# Antibody Fv design against the putative hydrolase C176_11464

A tryptophan sits beside a cluster of histidines in the helical part of this site on C176_11464, a putative metal-dependent hydrolase from Bacillales. All structures and binding outcomes here are computed predictions, not measurements.

Target sequence: MMNERFPIGEFVCTEHISTEEIKSWENEIRTLPIRLKDVVNHLTDEALENTYREGSWTIRQIVHHIADSHMNAYIRFKLALTEETPTIKPYSEDKWAELPDSKLPIATSLKIIESLHERWIYLIENLTDEQLKRTFIHPDSGAVSLEKNIGIYAWHGNHHLAHIKNALK

Starting Fv: VH: QVQLQQPGAELVKPGASVKLSCKASGYTFTSKAFNWVKQRPGQGLEWIGNIDRYEDIINYNEKFKRKATLTVDTSSSTAYMQLSSLTSDDSAVYYCVRLDVVNPDENYWGQGTLVTVSA VL: DIVMTQAAPSVSVTPGESVSISCRSSKSLVLGNGLIFLYWFLQRPGQSPQLLIYRASNRASGVPDRFSGSGSGTAFTLRISRVEAEDVGVYYCLQLLDYPRTFGAGTKLELK

Predicted starting complex, target first:
């Protein structure tokens, strides 16, 4: 039986990341804003308060979290491209999800996600193989390469989209 | 003061499963990954896996991927590891550990849970 | 997987003298900005491991200055000067560069 917390499983990444894998992940990042909007844009305020399991975030919180998370990821991408193996500051996702702007209409974060992913995909498509090997340091993970990070966020978008779909069942 | 609290011992039968807990306590909240480490009697340390707080990615040592299932309950600051299909090779002390590659003050070991698999 | 090798399973030292413990990795643990992902732990008899050295050469809080770490690339050394009875235990190196995380097999410190 599939875990409610990990409805599409864990992120899996091999030691060698192929060009085909990177292109597939790029396409998942590129299409997420449309795929997300298709699922949530018609929902009522009542439906946005649904959860996918007891104690989980609501659909509203998940949409705002995607914006927050992917903004951080985009910034970390640029830091790793412009600095030598920078240490990034992690954030408390749970505490961010409780801030007042996470109660706003989801349209605000859908606009952020759309514009952010447009810039992000443009950036990724213009990186060399050697730029994709650049890293940043996360205090829990250690070194994270940009090519692995592309895979992480392709998965992350699908992961939370699955949470949203499950909250609507 | 942050502490990682683990039960002292578990006695289980071959073929069964056991779910080990690790509760973080203290007033300093942390979002650090909970790592799990195995130590058989008189032997060294083996890393089993963690839930990395970078998007809650789960990482397993391949040796344990079919043996261990890692979960976390962030609301209670409790990590869990379920060990399945127990055999005598699973008899060991199991530690939960918080690790930070940057800040040494965020590195804590639990006291370990002794799992004994006996008919 | 990064293999961590502690070639000596044990070392013996006269109290008050110095000892060195070696650790080698199958892959460089150094990144571009000089960060080194090598950590040393001591497990005293009957206790959980405790952090001694982080990032190859930095002492953790409360660790006496007679403990020092050195090395880079694939070769690392823990040095203990003026060895005391409380230093008895097993010393492990750990790499935090890649998953899976891997420990050395340990080096037991014994007093002569």
């Amino acid at each position: 039986m599939m875990n409610e917390r990990f409805p599409i499983g864990e992120f899996v990444c091999t030691e060698h990341i192929s060009t085909e894998e990177i292109k597939s992940w790029e396409n998942e990042i590129r299409t997420l804003p449309i795929r997300l909007k298709d699922v949530v844009n018609h929902l009522t305020d009542e439906a946005l308060e649904n959860t996918y399991r007891e104690g989980s975030w609501t659909i509203r919180q998940i949409v705002h979290h995607i914006a927050d998370s992917h903004m951080n990821a985009y910034i970390r991408f640029k830091l790793a491209l412009t600095e030598e193996t920078p240490t990034i500051k992690p954030y408390s996702e749970d505490k961010w999800a409780e801030l007042p702007d996470s109660k706003l209409p989801i349209a605000t974060s859908l606009k952020i996600i759309e514009s952010l992913h447009e810039r992000w995909i443009y950036l990724i498509e213009n990186l060399t193989d050697e730029q994709l090997k650049r890293t940043f340091i996360h205090p829990d993970s250690g070194a994270v390469s940009l090519e692995k990070n592309i895979g992480i966020y392709a998965w992350h978008g699908n992961h939370h989209l699955a949470h949203i779909k499950n909250a609507l069942k | 003061q942050v502490q990682l609290q683990q039960p002292g011992a578990e006695l289980v039968k071959p073929g069964a499963s056991v779910k080990l807990s690790c509760k973080a306590s203290g007033y300093t909240f942390t979002s650090k990954a909970f790592n799990w480490v195995k130590q058989r009697p008189g032997q060294g340390l083996e890393w089993i896996g963690n839930i990395d707080r970078y998007e809650d990615i789960i990482n397993y040592n391949e040796k344990f991927k079919r043996k261990a299932t890692l979960t976390v309950d962030t609301s209670s600051s409790t990590a869990y590891m379920q060990l399945s299909s127990l055999t005598s090779d699973d008899s060991a002390v199991y530690y939960c550990v918080r690790l930070d590659v940057v800040n040494p003050d965020e590195n804590y070991w639990g006291q370990g849970t002794l799992v004994t698999v006996s008919a | 997987d990064i293999v961590m090798t502690q070639a000596a399973p044990s070392v013996s030292v006269t109290p008050g003298e110095s000892v060195s413990i070696s650790c080698r990795s199958s892959k460089s643990l150094v990144l571009g900005n000089g960060l080194i992902f090598l950590y040393w732990f001591l497990q005293r008899p009957g206790q959980s491991p405790q952090l001694l050295i982080y990032r190859a050469s930095n002492r953790a809080s409360g660790v006496p200055d007679r403990f020092s770490g050195s090395g880079s690339g694939t070769a690392f050394t823990l040095r203990i000067s003026r060895v005391e009875a409380e230093d008895v235990g097993v010393y492990y190196c750990l790499q935090l560069l890649d998953y899976p995380r891997t420990f050395g097999a340990g080096t037991k410190l014994e007093l002569k």

H: marks the binder's heavy chain and L: its light chain, each numbered sequentially. Unprefixed residues belong to the target. Each mutant is made from, and compared with, the best design so far, called the baseline.

## 1. H:I57L/L:L35M

H:I57L/L:L35M ranks better and becomes the baseline. In CDR-H2, isoleucine packs only against I152, whereas leucine also reaches F11 and W155. In CDR-L1, methionine keeps the old leucine's contact with I137. Wider hydrophobic coverage may explain the gain, though neither edit is tested alone.

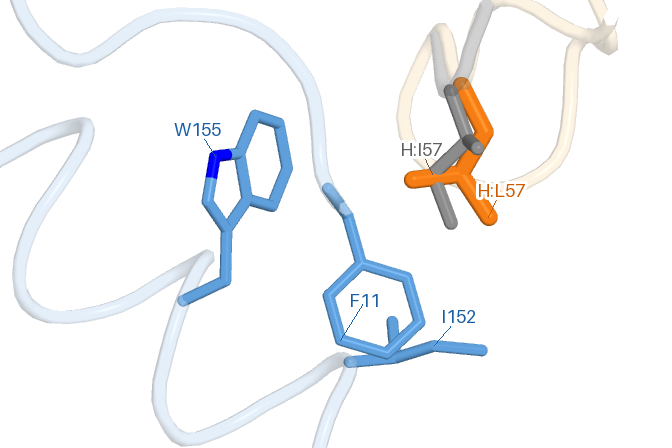
H:I57L near F11, I152 and W155, with the old side chain gray, the new one orange and target residues blue. In every panel, a dashed line is a polar contact in that particular model; the text follows the consensus of the predictions, so the two can differ.

## 2. H:Y54M

H:Y54M ranks about the same, so the baseline stays. The CDR-H2 tyrosine packs against F136, H138, V144, I152 and Y153 and hydrogen-bonds to N149 and Y153. Methionine touches only E93, while H:D56 picks up F6 and H159. The aromatic ring appears dispensable despite its extensive contacts.

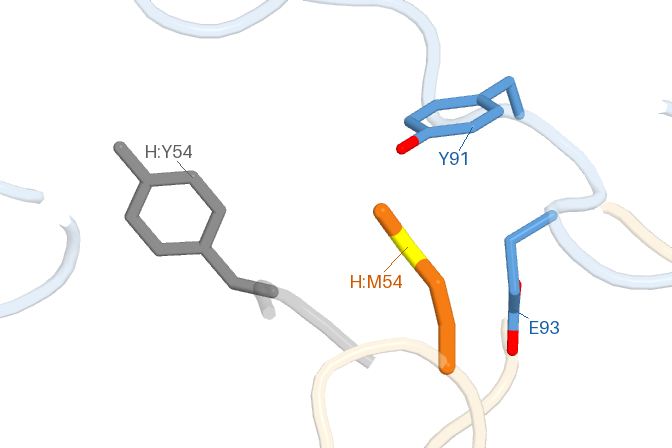
H:Y54M near Y91 and E93, with the old binder overlaid on the new pose.

## 3. H:E55Y/H:L57A

The calculation strongly disfavors H:E55Y/H:L57A, and the mutant is dropped. It yields no reliable binding model. In the baseline, H:E55 hydrogen-bonds to S69, Y153 and H156, and H:L57 covers the hydrophobic patch. Replacing the carboxylate with a bulky ring or trimming the leucine could each be responsible.

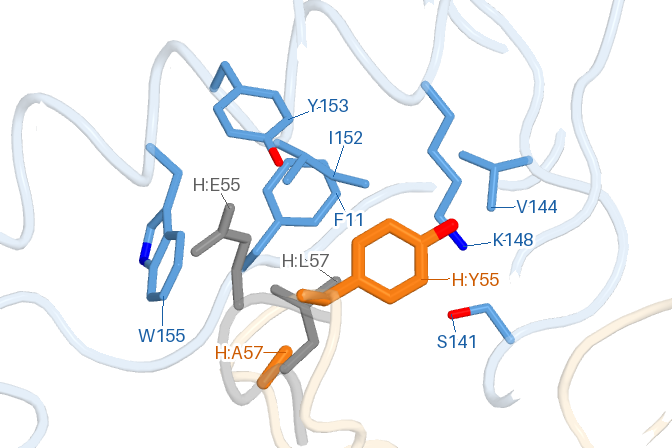
H:E55Y/H:L57A overlaid on the earlier pose, near F11, I152, Y153 and W155.

## 4. H:L57M/H:L99I

H:L57M/H:L99I leaves the ranking essentially unchanged and is not kept. Methionine holds F11 and I152 but loses W155, while H:K32 gains a salt bridge to E93. In CDR-H3, isoleucine only grazes P139 and D140, as leucine does. Both positions seem to tolerate a similar hydrophobic residue.

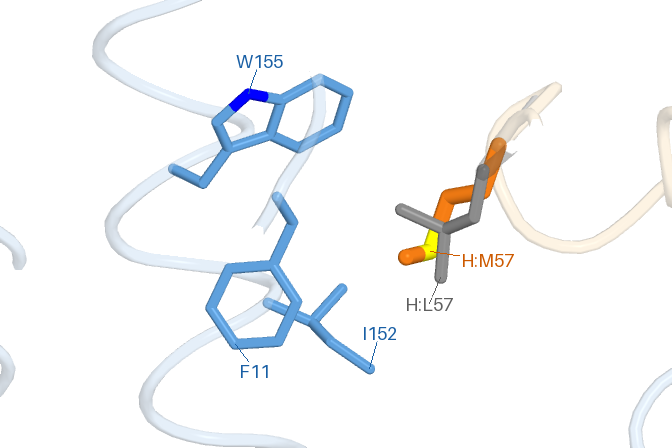
H:L57M beside F11, I152 and W155.

## 5. H:L99K

H:L99K ranks far worse and is discarded. The complex can no longer be placed with confidence. Because the leucine hardly meets the target, lost contacts do not explain this. A charge here may disturb the base of CDR-H3, where isoleucine is tolerated.

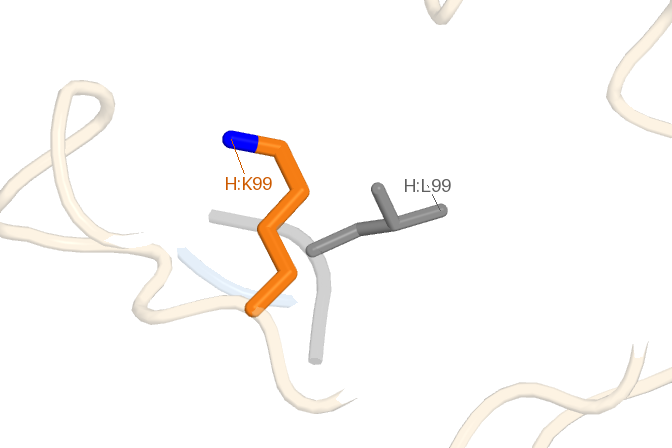
H:L99K overlaid on the earlier pose, with no target residue near enough to draw.

## 6. H:D56E

H:D56E is favored by the calculation and becomes the baseline. The CDR-H2 aspartate forms a salt bridge with R5 and lies near the like-charged E93. Glutamate instead hydrogen-bonds to H65, H156 and H160, so its extra methylene probably lets the carboxylate reach the histidine cluster.

The pose shifts as well. H:E55 now pairs with the target's R5 and R53, H:Y54 moves to E93 and D94, and H:D52 lets go of D140 and S141.

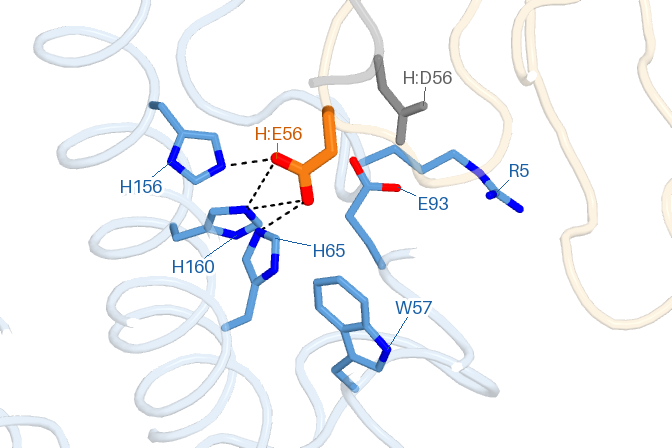
H:D56E with H65, H156, H160, E93 and R5.

## 7. H:E55D/H:E56D

H:E55D/H:E56D ranks worse, leaving the baseline in place. With both acids shortened, the pose moves back toward the earlier arrangement. H:D55 gives up the arginines for S69 and Y153, and H:D56 leaves the histidine cluster for R5, F6 and H159. This fits the idea that position 56 needs reach as well as charge, although both edits may contribute.

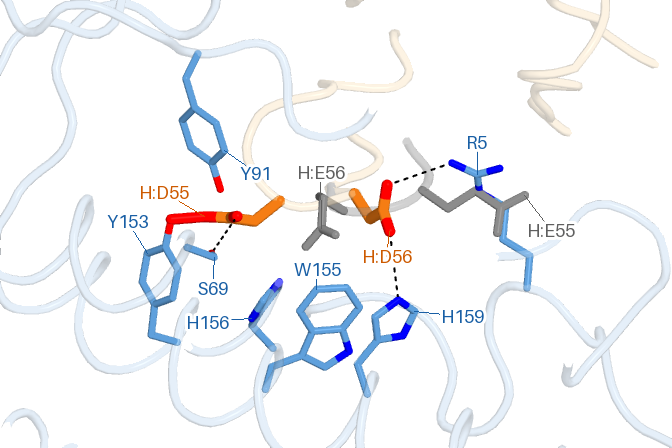
H:E55D/H:E56D near R5, S69, Y153, H156 and H159, with the old binder overlaid on the new pose.

## 8. H:Y54S/H:D100H

The calculation favors H:Y54S/H:D100H, and both edits carry forward. Tyrosine packs against E93 and D94 and hydrogen-bonds to D94. Serine bonds to both acids and to the D94 backbone, and H:R53 gains a salt bridge to D94. In CDR-H3, histidine packs on P139 just as aspartate does. A small hydroxyl may suit the acidic pair, but removing a negative charge near D140 could also help.

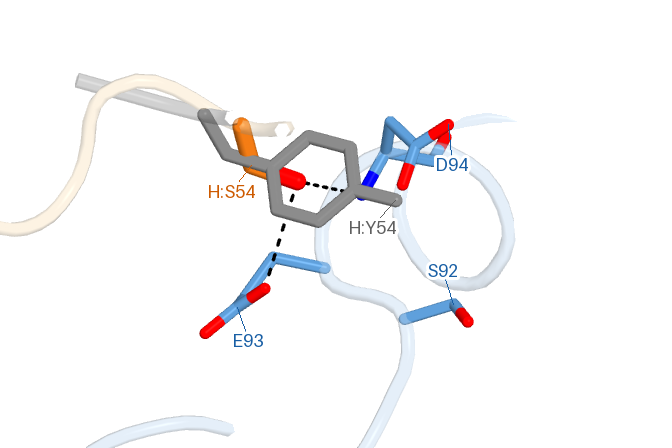
H:Y54S beside S92, E93 and D94.

## 9. H:I58L/L:Y99W

H:I58L/L:Y99W is disfavored and set aside. In CDR-H2, leucine keeps the isoleucine's contacts with F6 and E10. In CDR-L3, tryptophan still packs on S141 but lacks the tyrosine's hydrogen bond to the D140 backbone. H:S54 also loses its bonds to D94, so the larger ring or the altered branching may unsettle the wider interface.

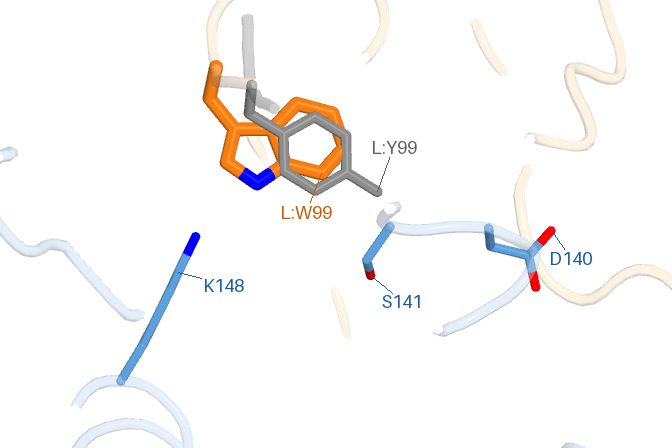
L:Y99W near D140, S141 and K148.

## 10. H:I51L/H:S54D

H:I51L/H:S54D ranks worse and is not carried forward. At the start of CDR-H2, leucine loses the isoleucine's contact with F6. Aspartate leaves E93 and D94, plausibly through charge repulsion, and engages R76, P90, Y91 and H138. H:K32 loses its salt bridge to E93, and the new contacts apparently do not compensate.

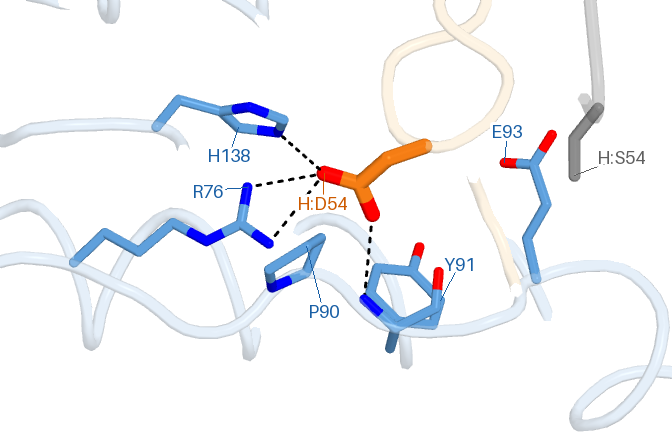
H:S54D near R76, P90, Y91, E93 and H138, with the old binder overlaid on the new pose.

## 11. H:S54Y/H:E56D

H:S54Y/H:E56D, which restores the starting residues at both positions, ranks far worse and is dropped. Tyrosine returns to H138, N149 and Y153, abandoning the serine's bonds to E93 and D94. Aspartate loses the histidine cluster and only brushes its neighbors. Losing both polar anchors together probably accounts for the large drop.

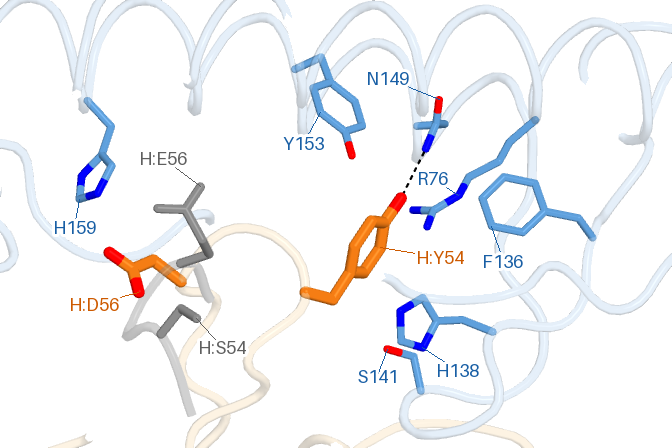
H:S54Y/H:E56D with H138, N149, Y153 and H159.

## 12. H:L57P/L:L96F

H:L57P/L:L96F is strongly disfavored, and the baseline stands. No dependable pose emerges. In the baseline, H:L57 rests on W155, while L:L96 in CDR-L3 only skirts S141 and G142. Proline could distort the backbone next to H:E56, or phenylalanine could crowd CDR-L3.

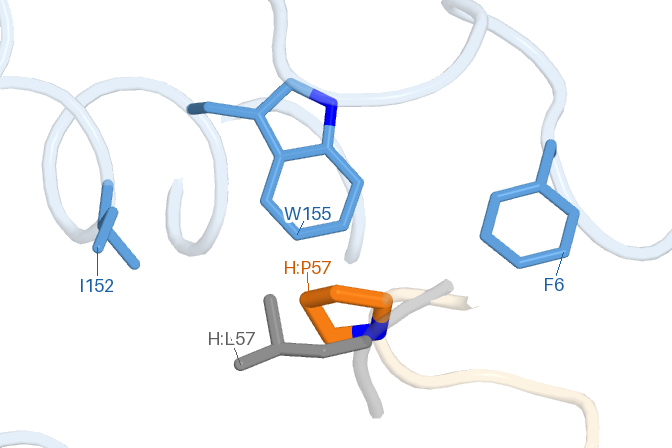
H:L57P near F6, I152 and W155.

## 13. H:E56Y

On its own, H:E56Y ranks far worse and is discarded. The edit removes the carboxylate that bonds to H65, H156 and H160, and the calculation cannot dock the mutant convincingly. Taken with the aspartate results, this suggests that the cluster prefers a long, slender acid to a short acid or a neutral ring.

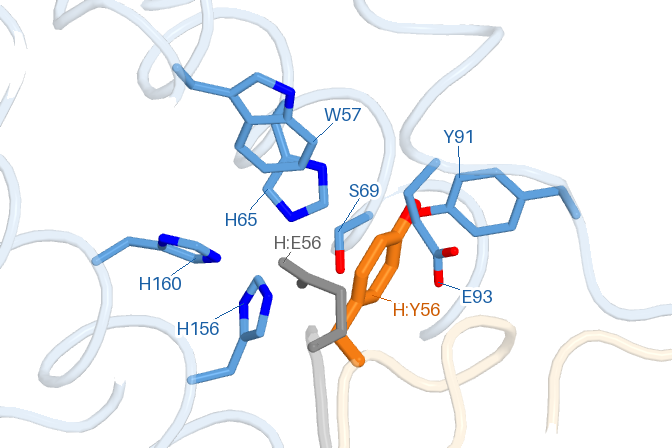
H:E56Y overlaid on the earlier pose, near W57, H65, E93, H156 and H160.

## 14. H:I58V/L:Y99L

H:I58V/L:Y99L ranks better and becomes the baseline. Valine preserves the packing on F6 and E10, and framework residue H:Y60 regains E10. Leucine gives up the tyrosine's bond to the D140 backbone and makes only glancing contact with S141, so the loss of that bond alone is unlikely to explain mutant 9. Smaller side chains may ease the fit, but the contacts offer no clear explanation.

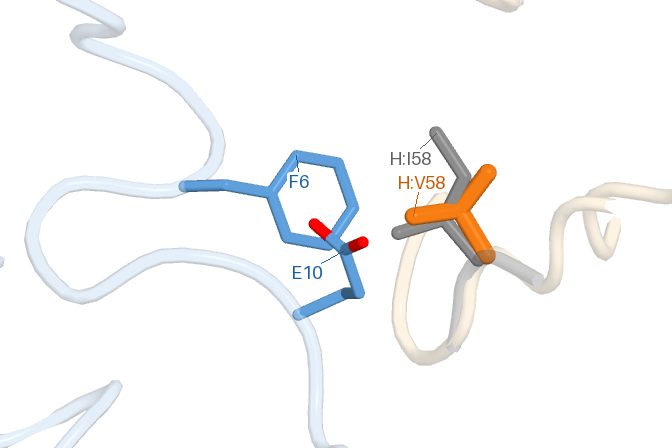
H:I58V beside F6 and E10.

## 15. H:T28D/H:S31T

The calculation disfavors H:T28D/H:S31T, so neither CDR-H1 edit is kept. Position 28 makes no lasting target contact with either residue. H:S31 hydrogen-bonds to D140, whereas threonine merely brushes P90, S92 and D140. That lost bond may matter, as may the added negative charge near an acidic surface.

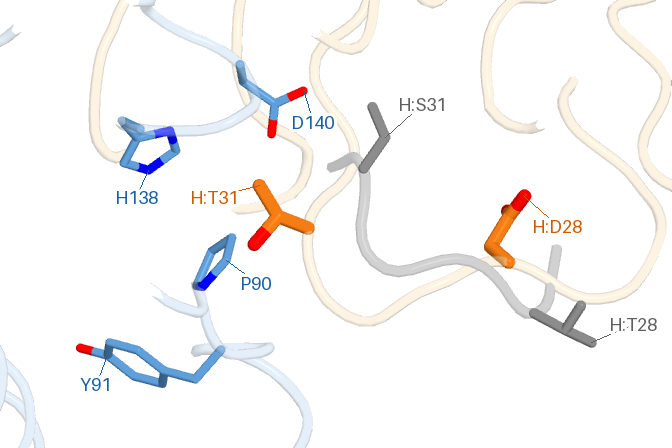
H:T28D/H:S31T, with target residues P90, Y91, H138 and D140.

## 16. H:R53K/L:L97F

H:R53K/L:L97F ranks worse, and the baseline is retained. In CDR-H2, lysine keeps the salt bridge to D94, adds a hydrogen bond to S92 and avoids the arginine's close approach to K95. In CDR-L3, phenylalanine keeps the backbone bond to A143 and adds packing there. These seemingly helpful contacts do not explain the decline.

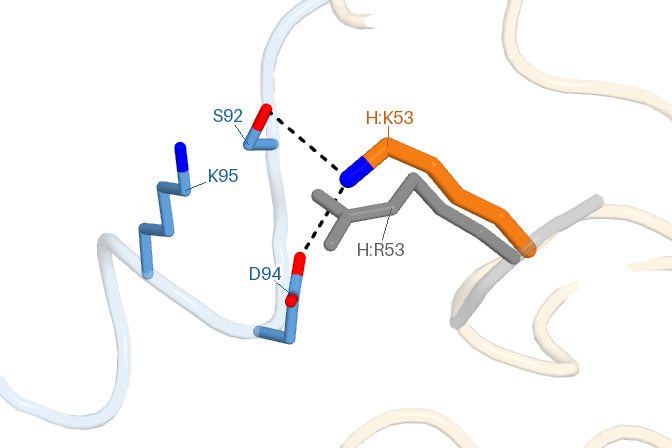
H:R53K near S92, D94 and K95.

## Final design

Mutant 14 is the best overall, carrying H:Y54S/H:D56E/H:I57L/H:I58V/H:D100H/L:L35M/L:Y99L. It ranks far better than the starting Fv, and its interface is predicted with confidence.

Final sequence: VH: QVQLQQPGAELVKPGASVKLSCKASGYTFTSKAFNWVKQRPGQGLEWIGNIDRSEELVNYNEKFKRKATLTVDTSSSTAYMQLSSLTSDDSAVYYCVRLHVVNPDENYWGQGTLVTVSA VL: DIVMTQAAPSVSVTPGESVSISCRSSKSLVLGNGMIFLYWFLQRPGQSPQLLIYRASNRASGVPDRFSGSGSGTAFTLRISRVEAEDVGVYYCLQLLDLPRTFGAGTKLELK

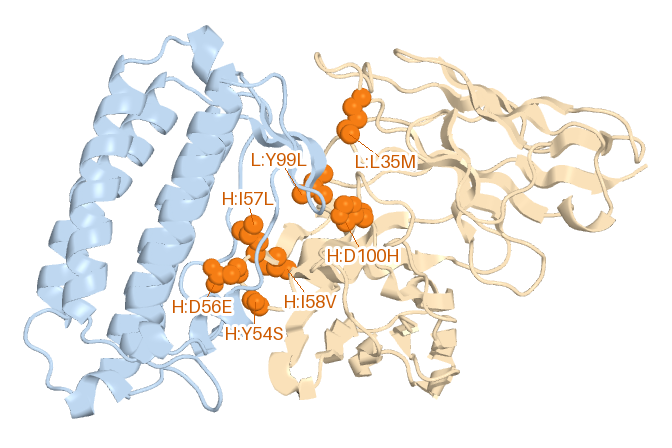
The final complex, with the target pale blue, the binder pale orange and side chains that differ from the start as orange spheres.

## What the target wants

The predictions favor an interface centered on CDR-H2. The clearest preference, supported by single edits, is for glutamate at H:56, reaching H65, H156 and H160. Evidence from paired edits favors a small hydroxyl at H:54 facing E93 and D94, a sizable hydrophobic side chain at H:57 against W155, and a compact one at H:58 against F6 and E10.

Complementary charges surround this core: H:E55 meets the target's R5 and R53, while H:K32 and H:R53 meet E93 and D94. H:S31, H:V101 and L:R101 hydrogen-bond to the P139–S141 stretch, and hydrophobic CDR-L1 residues cover I137.

The predictions argue against aspartate or tyrosine at H:56 and lysine at H:99. Less certainly, since these come paired with other edits, they disfavor an acid at H:54, alanine or proline at H:57, replacing H:E55, and larger aromatic residues in CDR-L3.